Q: What is the starting design, and how does it sit on its target?

A: It is a nanobody directed at an endonuclease domain-containing protein from Geodermatophilaceae, possibly a single domain of that protein. All structures and binding outcomes here come from computation, not measurement.

Target: MRLLLHRSDLPTPTAQHRVLDARGRFVAIVDFAWPERRIALEYDGRWHGEPGQFAKDRARLNRLTAAGWRVLFVTAEDMRDPALLLRRIAAALAW

Starting nanobody: DVQLQASGGGSVQAGGSLRLSCVASQNILRFYAMGWYRQVPGSQRERVALITVDGTKYAGSVEGRFTISRDNAKNSIYLQMNNLKPEDSAVYYCRALRRRDYWGQGTQVTVSS

Here is the predicted structure of the unmutated complex.
């Protein structure tokens, strides 16, 4: 993922970005971010079979959304078509 | 460097139509996205329409009335604005995205009631 974004003509993201809310409180660390556009990109490779993990993931996403962030999730399937993935990211960055 | 030249603005009565054009100094296939934004004095620029190779997207306030299109041979995008309303009055800017954002100068649209 990092190498794909680096070699692209997309604006350069910040890796492992610390997201804060409007009061400066910690929200989450996201895999990649474009902070000026409040866009986060995360690889969603986690297995959801553990008790409570799905609820924790939803709560984290809700906090990110409440802080004004849009979160894009990248799956293993998305990585099989990198050109399409880059276009999808670009559309989110442009919008 | 990339230059974007917007044109086609003007004054029309409510219900009228205008077509905006934006000509790029480079091949527009090199951009990931192009689009239109608008700004009323004292407000932030707002998104109007976006076009990529995968399709188009519109702000809810203009959906069904505005159509963005692309002509690769002319290195241009267009905004067809139908059924114009006074609240559509603004300066319209074209935008292109690659490594960074590129913005046109803008063209004034004024809709009279």
């Amino acid at each position: 993922m990092r190498l794909l974004l680096h070699r692209s003509d997309l604006p350069t993201p910040t890796a492992q970005h610390r997201v804060l809310d409007a009061r400066g409180r910690f929200v989450a660390i996201v895999d990649f971010a474009w902070p000026e556009r409040r866009i986060a990109l995360e690889y969603d490779g986690r297995w959801h079979g553990e008790p409570g993990q799905f609820a924790k993931d939803r709560a984290r996403l809700n906090r990110l959304t409440a802080a004004g962030w849009r979160v894009l999730f990248v799956t293993a399937e998305d990585m099989r078509d990198p050109a399409l993935l880059l276009r999808r990211i670009a559309a989110a960055l442009a919008w | 460097d990339v230059q974007l030249q917007a044109s086609g603005g003007g004054s029309v009565q409510a219900g009228g139509s205008l077509r905006l054009s934006c000509v790029a100094s480079q091949n527009i296939l090199r951009f990931y996205a192009m689009g239109w934004y608008r700004q009323v004095p004292g407000s932030q620029r707002e998104r109007v329409a976006l076009i990529t190779v995968d399709g188009t997207k519109y702000a809810g306030s203009v959906e069904g009335r505005f159509t963005i299109s692309r002509d690769n041979a002319k290195n241009s995008i267009y905004l067809q604005m139908n059924n114009l309303k006074p609240e559509d009055s603004a300066v319209y800017y074209c935008r292109a995205l690659r490594r960074r954002d590129y913005w046109g100068q803008g063209t004034q649209v004024t809709v009279s009631s």

Numbering runs sequentially along each chain, without an antibody scheme. The nanobody's Tyr32 in CDR1, with Arg98 and Arg99 in CDR3, gathers around the target's loop residue Asp9. In CDR2, binder Asp54 pairs with Arg87 on a target helix. Binder Leu50 and Leu97 lie against that helix's end near Ala94, while framework residues Tyr37 and Arg47 hydrogen-bond to the target's terminal backbone. Binder Asp101 forms a salt bridge with target Arg37.

Q: What does glutamine in place of the binder's Val53 do?

A: It is predicted to strengthen binding. This CDR2 valine only grazes target Arg87, whereas glutamine packs against it, probably thanks to its longer reach. The variant becomes the incumbent, the best design so far and the base for further mutations.

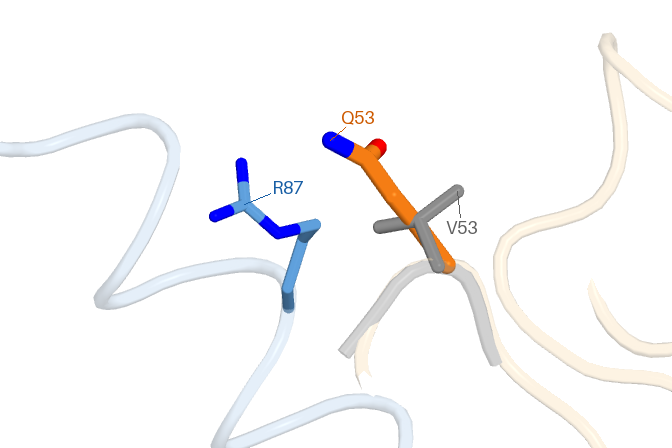
Glutamine in place of Val53 beside target Arg87, with the old side chain gray, the new one orange and target residues blue. These views use one predicted model apiece and draw its polar contacts as dashes; the text follows the consensus of the predictions, so the two can differ.

Q: And serine in place of Asp54, next door?

A: That is a predicted loss. Aspartate packs against target Arg87 and pairs with its charge, while serine makes no lasting contact. Binder Gln53 gains a hydrogen bond to Arg87, apparently too little compensation, and binder Tyr32 and Leu97 each lose some helix packing. Asp54 stays.

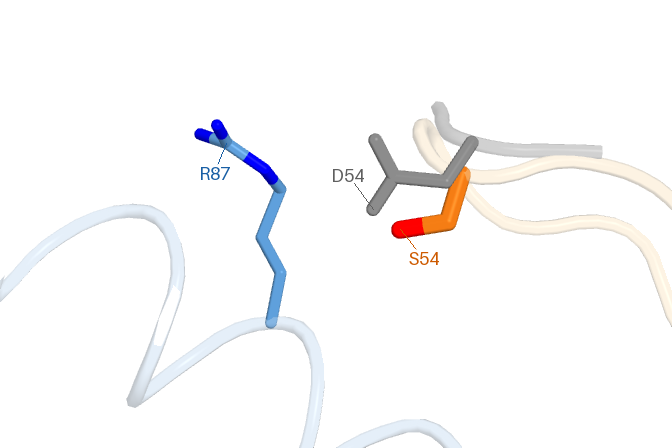
Serine in place of Asp54, with target Arg87.

Q: How about valine in place of Tyr32, tryptophan in place of Gln53, glutamate in place of Leu97 and tyrosine in place of Arg98?

A: The variant underperforms badly in silico and is dropped. It has no reliable docked arrangement, so its new contacts are unknown. The replaced residues touch the target's Asp9 loop, Arg87 and the nonpolar patch around Leu93, and no single mutation can be blamed.

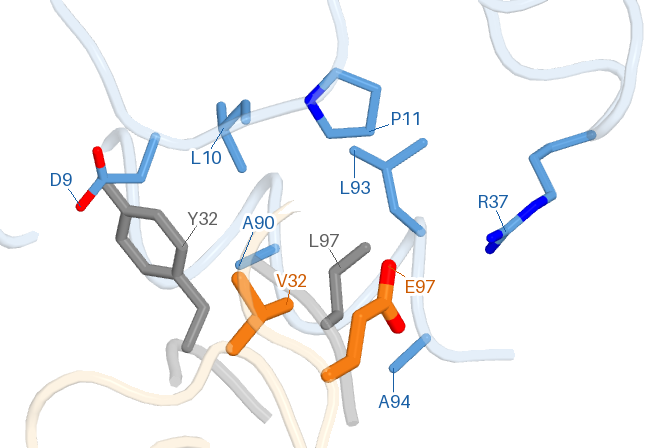
Valine in place of Tyr32 and glutamate in place of Leu97, near target Asp9, Pro11, Leu93 and Ala94.

Q: What comes of glycine in place of Ala33, alanine in place of Asp54, aspartate in place of Tyr58 and serine in place of Arg100?

A: A large predicted loss, with the binder's placement uncertain. Of these residues, only Asp54 has substantial target contact. Removing its salt bridge to target Arg87 may contribute, though the other mutations could disturb the binder's loops. The incumbent stands.

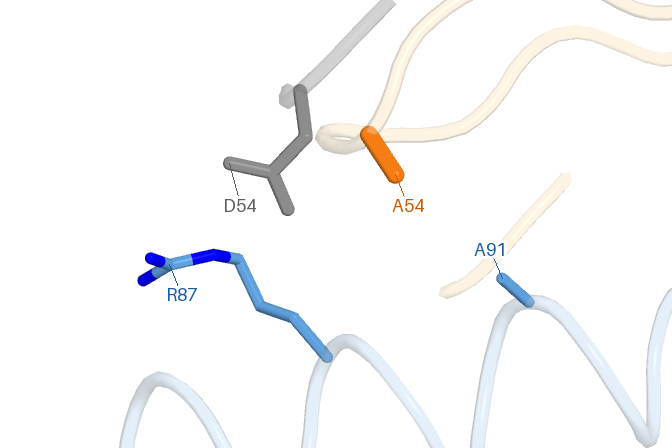
Alanine in place of Asp54, with target Arg87 and Ala91.

Q: Take isoleucine in place of Ala59, leucine in place of Arg99 and lysine in place of Arg100. How does that fare?

A: It is predicted to weaken binding, yields no trustworthy complex and is set aside. Binder Ala59 and Arg100 are peripheral, but Arg99 hydrogen-bonds to the backbone of target residues Ser8 to Leu10 and pairs with Asp9. Leucine's side chain offers no polar contacts, which makes it a plausible suspect.

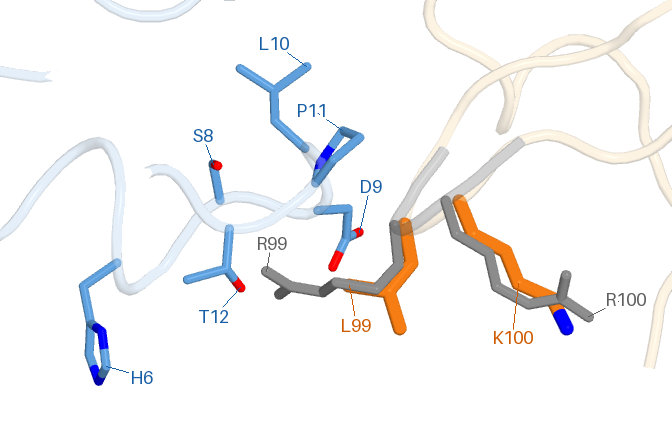
Leucine in place of Arg99 and lysine in place of Arg100, by the target stretch from His6 to Thr12.

Q: What about threonine in place of Ala33, proline in place of Asp54, asparagine in place of Arg99 and glutamate in place of Asp101?

A: These are predicted to be very harmful together and are discarded. No dependable binding mode emerges. The original side chains supply salt bridges to target Arg87, Asp9 and Arg37; only glutamate preserves the charge needed, and proline may also distort CDR2.

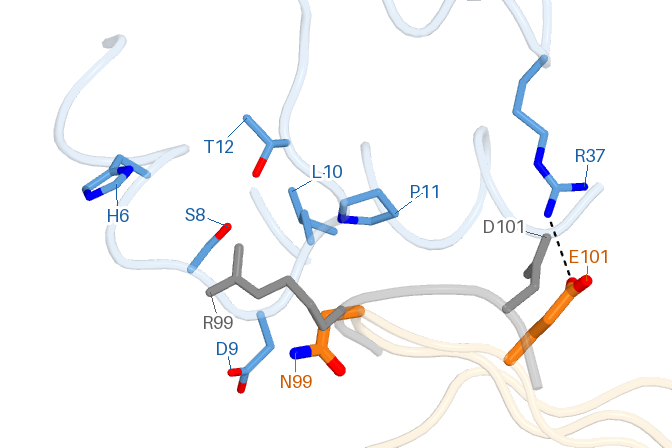
Asparagine in place of Arg99 and glutamate in place of Asp101, with target Asp9, its neighbors and Arg37.

Q: Does isoleucine in place of Leu50 matter?

A: It is predicted to be harmless, with no advantage. Both side chains at this CDR2 position pack on target Ala94 and Trp95, so similar hydrophobic bulk seems sufficient here, although binder Tyr32 loses touch with target Leu86. Leucine is retained.

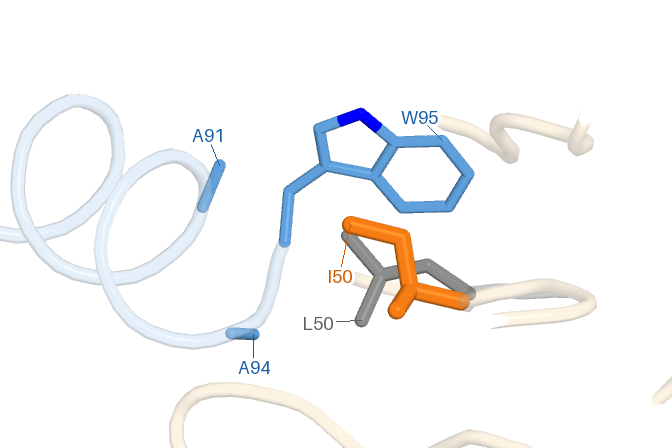
Isoleucine in place of Leu50, with target Ala91, Ala94 and Trp95.

Q: And leucine in place of Tyr58?

A: Predicted binding is essentially unchanged. Either residue merely brushes target Trp95 from CDR2, suggesting that the ring adds little to the interface. The incumbent keeps tyrosine.

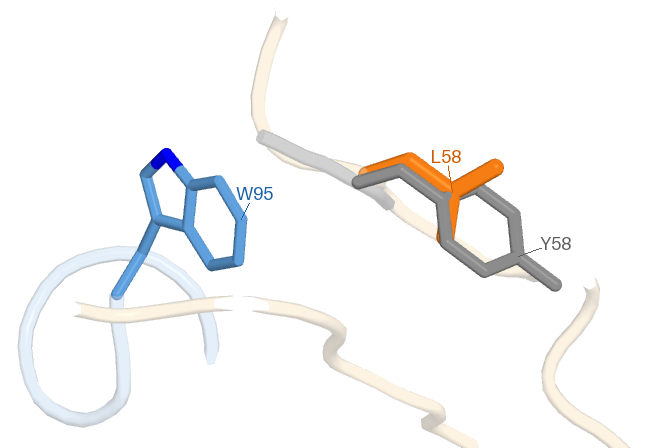
Leucine in place of Tyr58, with target Trp95.

Q: What happens with leucine in place of Tyr32, phenylalanine in place of Asp54 and histidine in place of Arg99?

A: The combination underperforms in silico and is not kept. Its position on the target is unresolved. It alters the binder's packing around target Leu10 and Ala90 and gives up charge pairing with both Arg87 and Asp9, but those effects cannot be separated.

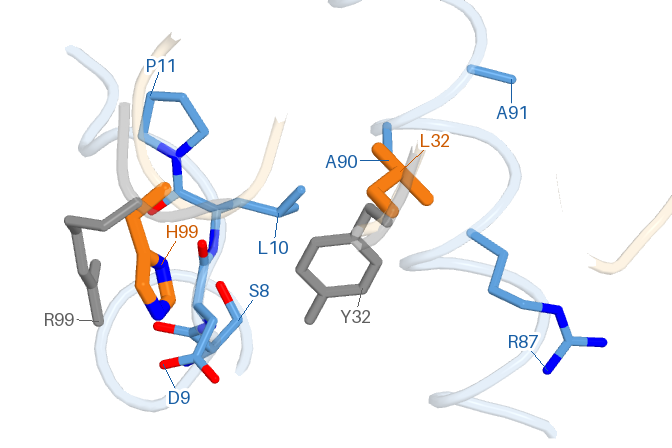
Leucine in place of Tyr32 and histidine in place of Arg99, overlaid on the earlier design's pose near target Asp9, Leu10 and Ala90.

Q: What does glutamate in place of Leu97 do alone?

A: It is predicted to weaken binding, and the complex becomes uncertain. This CDR3 leucine nestles among target Pro11, Ala90, Leu93 and Ala94. A carboxylate there would probably shed water without finding a charged partner. Leucine stays, and this mutation may explain part of the earlier loss that includes it.

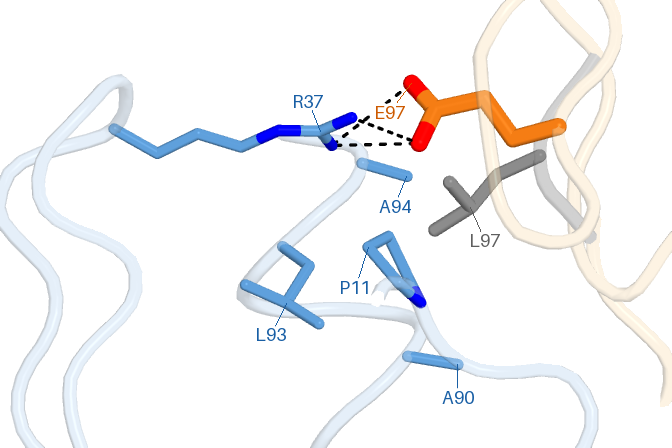
Glutamate in place of Leu97, with target Pro11, Arg37, Ala90, Leu93 and Ala94.

Q: How do tryptophan in place of Tyr32, leucine in place of Arg95 and aspartate in place of Leu97 fare?

A: They bring a large predicted loss, without a credible pose, and are left behind. Aspartate plausibly repeats the problem of charge on the nonpolar patch. The variant also enlarges residue 32 and removes binder Arg95, which hydrogen-bonds to target Ala94, so the cause remains open.

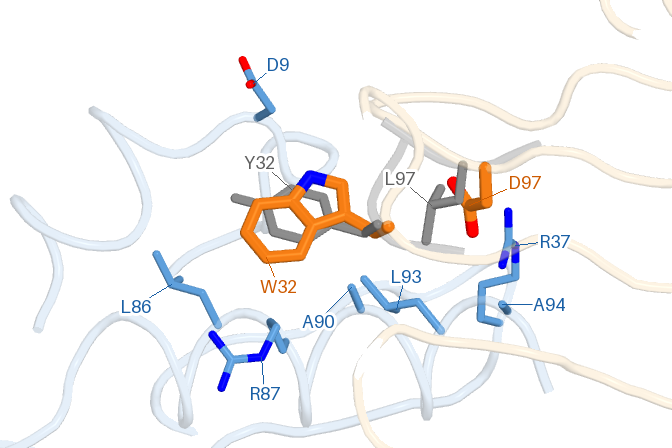
Tryptophan in place of Tyr32 and aspartate in place of Leu97, near target Asp9, Ala90, Leu93 and Ala94.

Q: What about lysine in place of Arg99 by itself?

A: It is neutral in silico. Lysine preserves the hydrogen bonds to the target's backbone from Ser8 to Leu10 and still packs on Asp9, but the salt bridge disappears. That bridge therefore looks dispensable when the other contacts survive. The incumbent is unchanged.

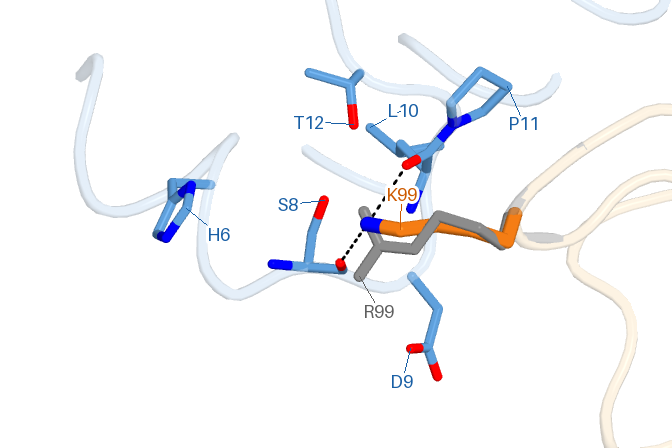
Lysine in place of Arg99, with target His6 and Ser8 through Thr12.

Q: And phenylalanine in place of Tyr32, tyrosine in place of Leu50 and lysine in place of Arg98?

A: That set is predicted to be harmful and is dropped. The mutations at 32 and 98 are conservative changes beside target Asp9, while tyrosine might crowd Ala94 and Trp95. With no well-defined complex to inspect, crowding is only a guess.

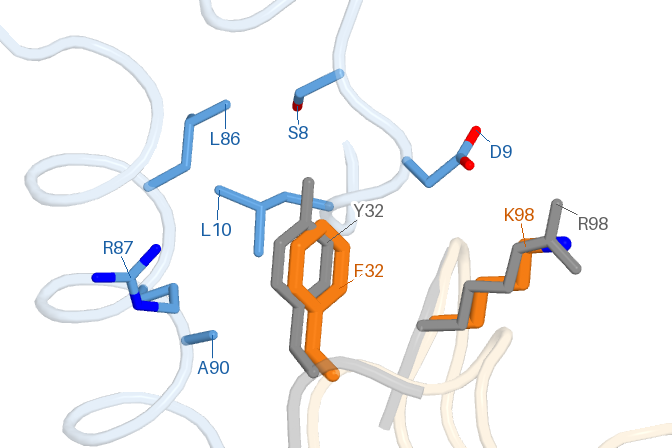
Phenylalanine in place of Tyr32 and lysine in place of Arg98, near target Asp9, Leu10 and Ala90.

Q: What follows from asparagine in place of Tyr32, isoleucine in place of Asp54, lysine in place of Arg98 and lysine in place of Arg99?

A: A predicted gain, and all four enter the incumbent. Binder Asn32 hydrogen-bonds to the backbone of target Asp9 and still packs on Leu10 and Ala90. Binder Ile54 gives up the salt bridge but spreads across target Arg87, Arg88 and Ala91, while Gln53 gains a hydrogen bond to Arg87. Both lysines pack on Asp9 without salt bridges, and binder Leu97 loses contact with target Ala90.

Arginine's stem is nonpolar, so isoleucine may replace charge pairing with broader packing, which serine does not. Credit still belongs to the group.

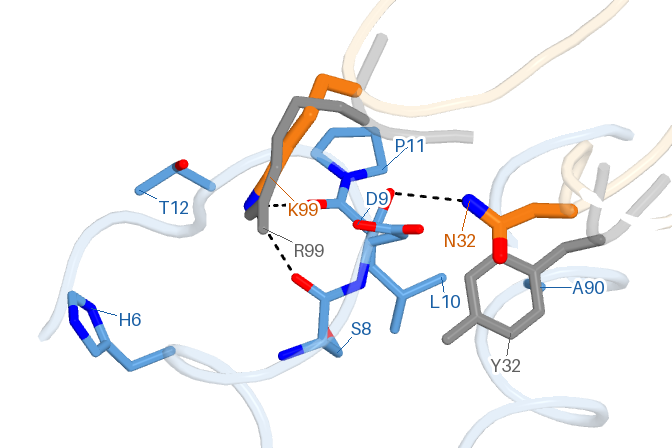
Lysine in place of Arg99 and asparagine in place of Tyr32, with target Asp9, its neighbors and Ala90.

Q: How does tyrosine in place of Asp101 compare?

A: It outperforms the incumbent in silico and is carried forward. Aspartate at this CDR3 position offers a salt bridge to target Arg37. Tyrosine hydrogen-bonds to that arginine and to the backbone of target Leu93, and packs on Leu93 too. A ring with a polar tip seems well suited to this mixed surface.

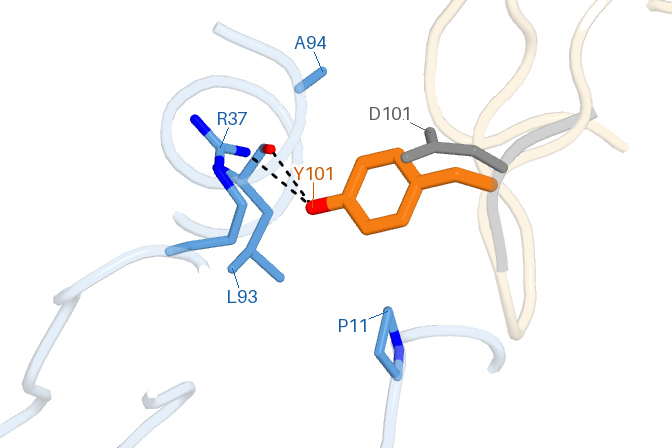
Tyrosine in place of Asp101, with target Pro11, Arg37, Leu93 and Ala94.

Q: What of glutamate in place of Lys57, phenylalanine in place of Arg95 and arginine in place of Leu97?

A: They are predicted to weaken binding sharply, leave the docking in doubt and are not adopted. Binder Lys57 and Arg95 lie near target Arg70 and Arg37, respectively, so removing their positive charges looks reasonable. However, Lys57 also packs on target Trp95, and a charge again lands at position 97, which may outweigh any relief.

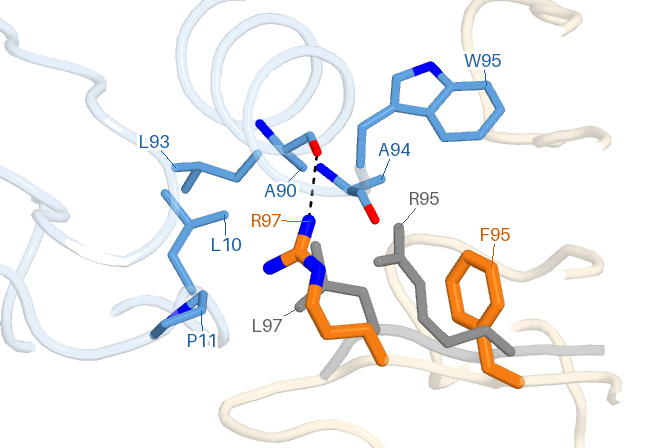
Arginine in place of Leu97 and phenylalanine in place of Arg95, near target Pro11, Leu93, Ala94 and Trp95.

Q: And serine in place of Arg30?

A: The prediction hardly moves. This CDR1 arginine has no persistent target contact, and serine only skims target Asp9, so the position appears peripheral. Arginine remains.

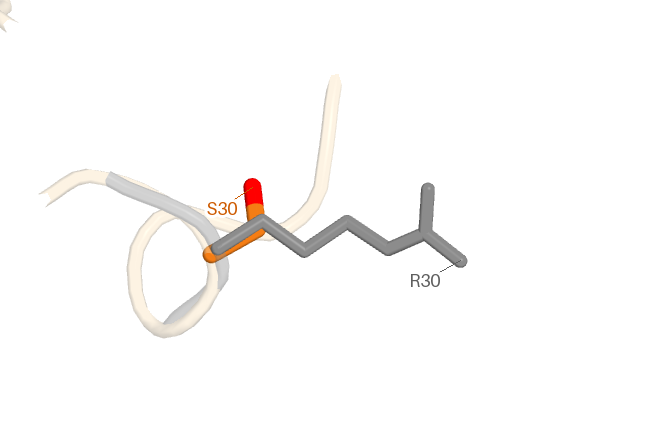
Serine in place of Arg30, with no target residue near enough to draw.

Q: What is the effect of isoleucine in place of Leu50, glutamine in place of Ile54 and arginine in place of Tyr101?

A: The variant underperforms by a wide margin in silico and is discarded. Binder residues 50 and 54 both lose their packing on target Ala91, and Gln53 loses its hydrogen bond to Arg87. Arginine at 101 gains a salt bridge to target Glu36 and keeps the backbone bond to Leu93, but stops packing on that leucine. It also sits near the like-charged target Arg37, as binder Arg47 now does. Reduced nonpolar packing and added repulsion could both contribute.

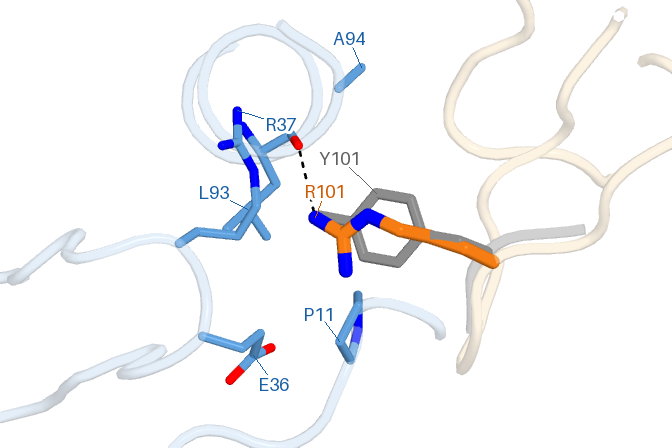
Arginine in place of Tyr101, with target Pro11, Glu36, Arg37, Leu93 and Ala94.

Q: What about leucine in place of Phe31, leucine in place of Arg95 and tyrosine in place of Arg100?

A: Together they are predicted to be helpful, and the variant becomes the incumbent. Binder positions 31 and 100 have no stable target contact before or after. Leucine at 95 gives up a hydrogen bond to target Ala94, now only grazing it, but removes a positive charge near target Arg37.

Binder Tyr37 gains hydrogen bonds to that arginine and to the backbone of target Trp95. Binder Asn32 gains one to Asp9's side chain while leaving Ala90. Relief of repulsion is a plausible explanation, though unproven: Leu95 is never tested alone, and it also appears in the earlier variant with Trp32 and Asp97.

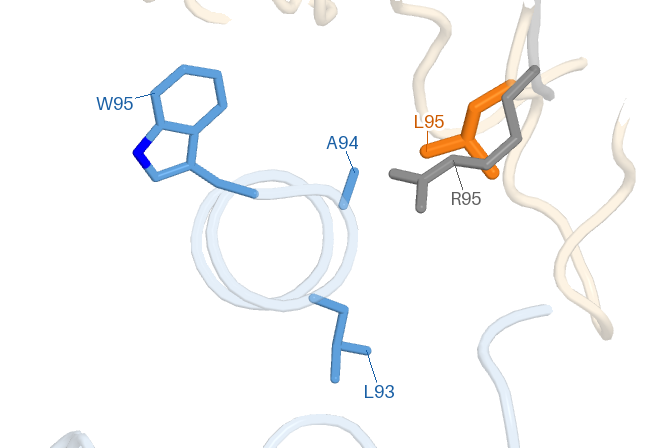
Leucine in place of Arg95, with target Leu93, Ala94 and Trp95.

Q: Which design is best overall?

A: That last variant, which far outperforms the starting nanobody in silico and has a confidently modelled interface. It carries Leu31, Asn32, Gln53, Ile54, Leu95, Lys98, Lys99, Tyr100 and Tyr101.

Final nanobody: DVQLQASGGGSVQAGGSLRLSCVASQNILRLNAMGWYRQVPGSQRERVALITQIGTKYAGSVEGRFTISRDNAKNSIYLQMNNLKPEDSAVYYCLALKKYYYWGQGTQVTVSS

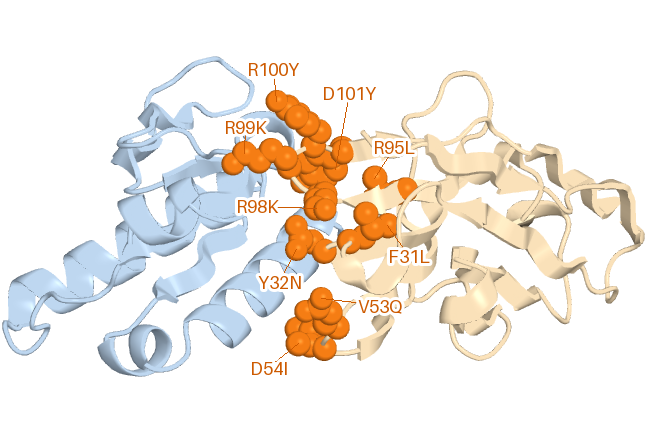
The whole final complex, with the target pale blue, the binder pale orange and side chains that differ from the start as orange spheres.

Q: What does this target want from a binder?

A: The predictions favor nonpolar packing along its last helix, bordered by hydrogen bonds. Binder Leu97 covers target Pro11, Ala90, Leu93 and Ala94, and an aliphatic residue at 50 meets Ala94 and Trp95. Gln53 and Ile54 offer reach and packing around target Arg87 and Ala91. Single mutations support glutamine at 53 and tyrosine at 101, where it bridges target Arg37 and Leu93.

At the target's Asp9 loop, the favored design uses a small polar Asn32 and long lysines at 98 and 99, with backbone hydrogen bonds and no salt bridges. Binder Tyr37 and Arg47 hold the target's terminal backbone, and Lys57 packs on Trp95, though the two framework positions are never varied.

The predictions argue against charge at binder position 97 and a small side chain that loses contact at 54. More tentatively, they discourage positive charge near target Arg37 and any sacrifice of nonpolar packing just to add a salt bridge.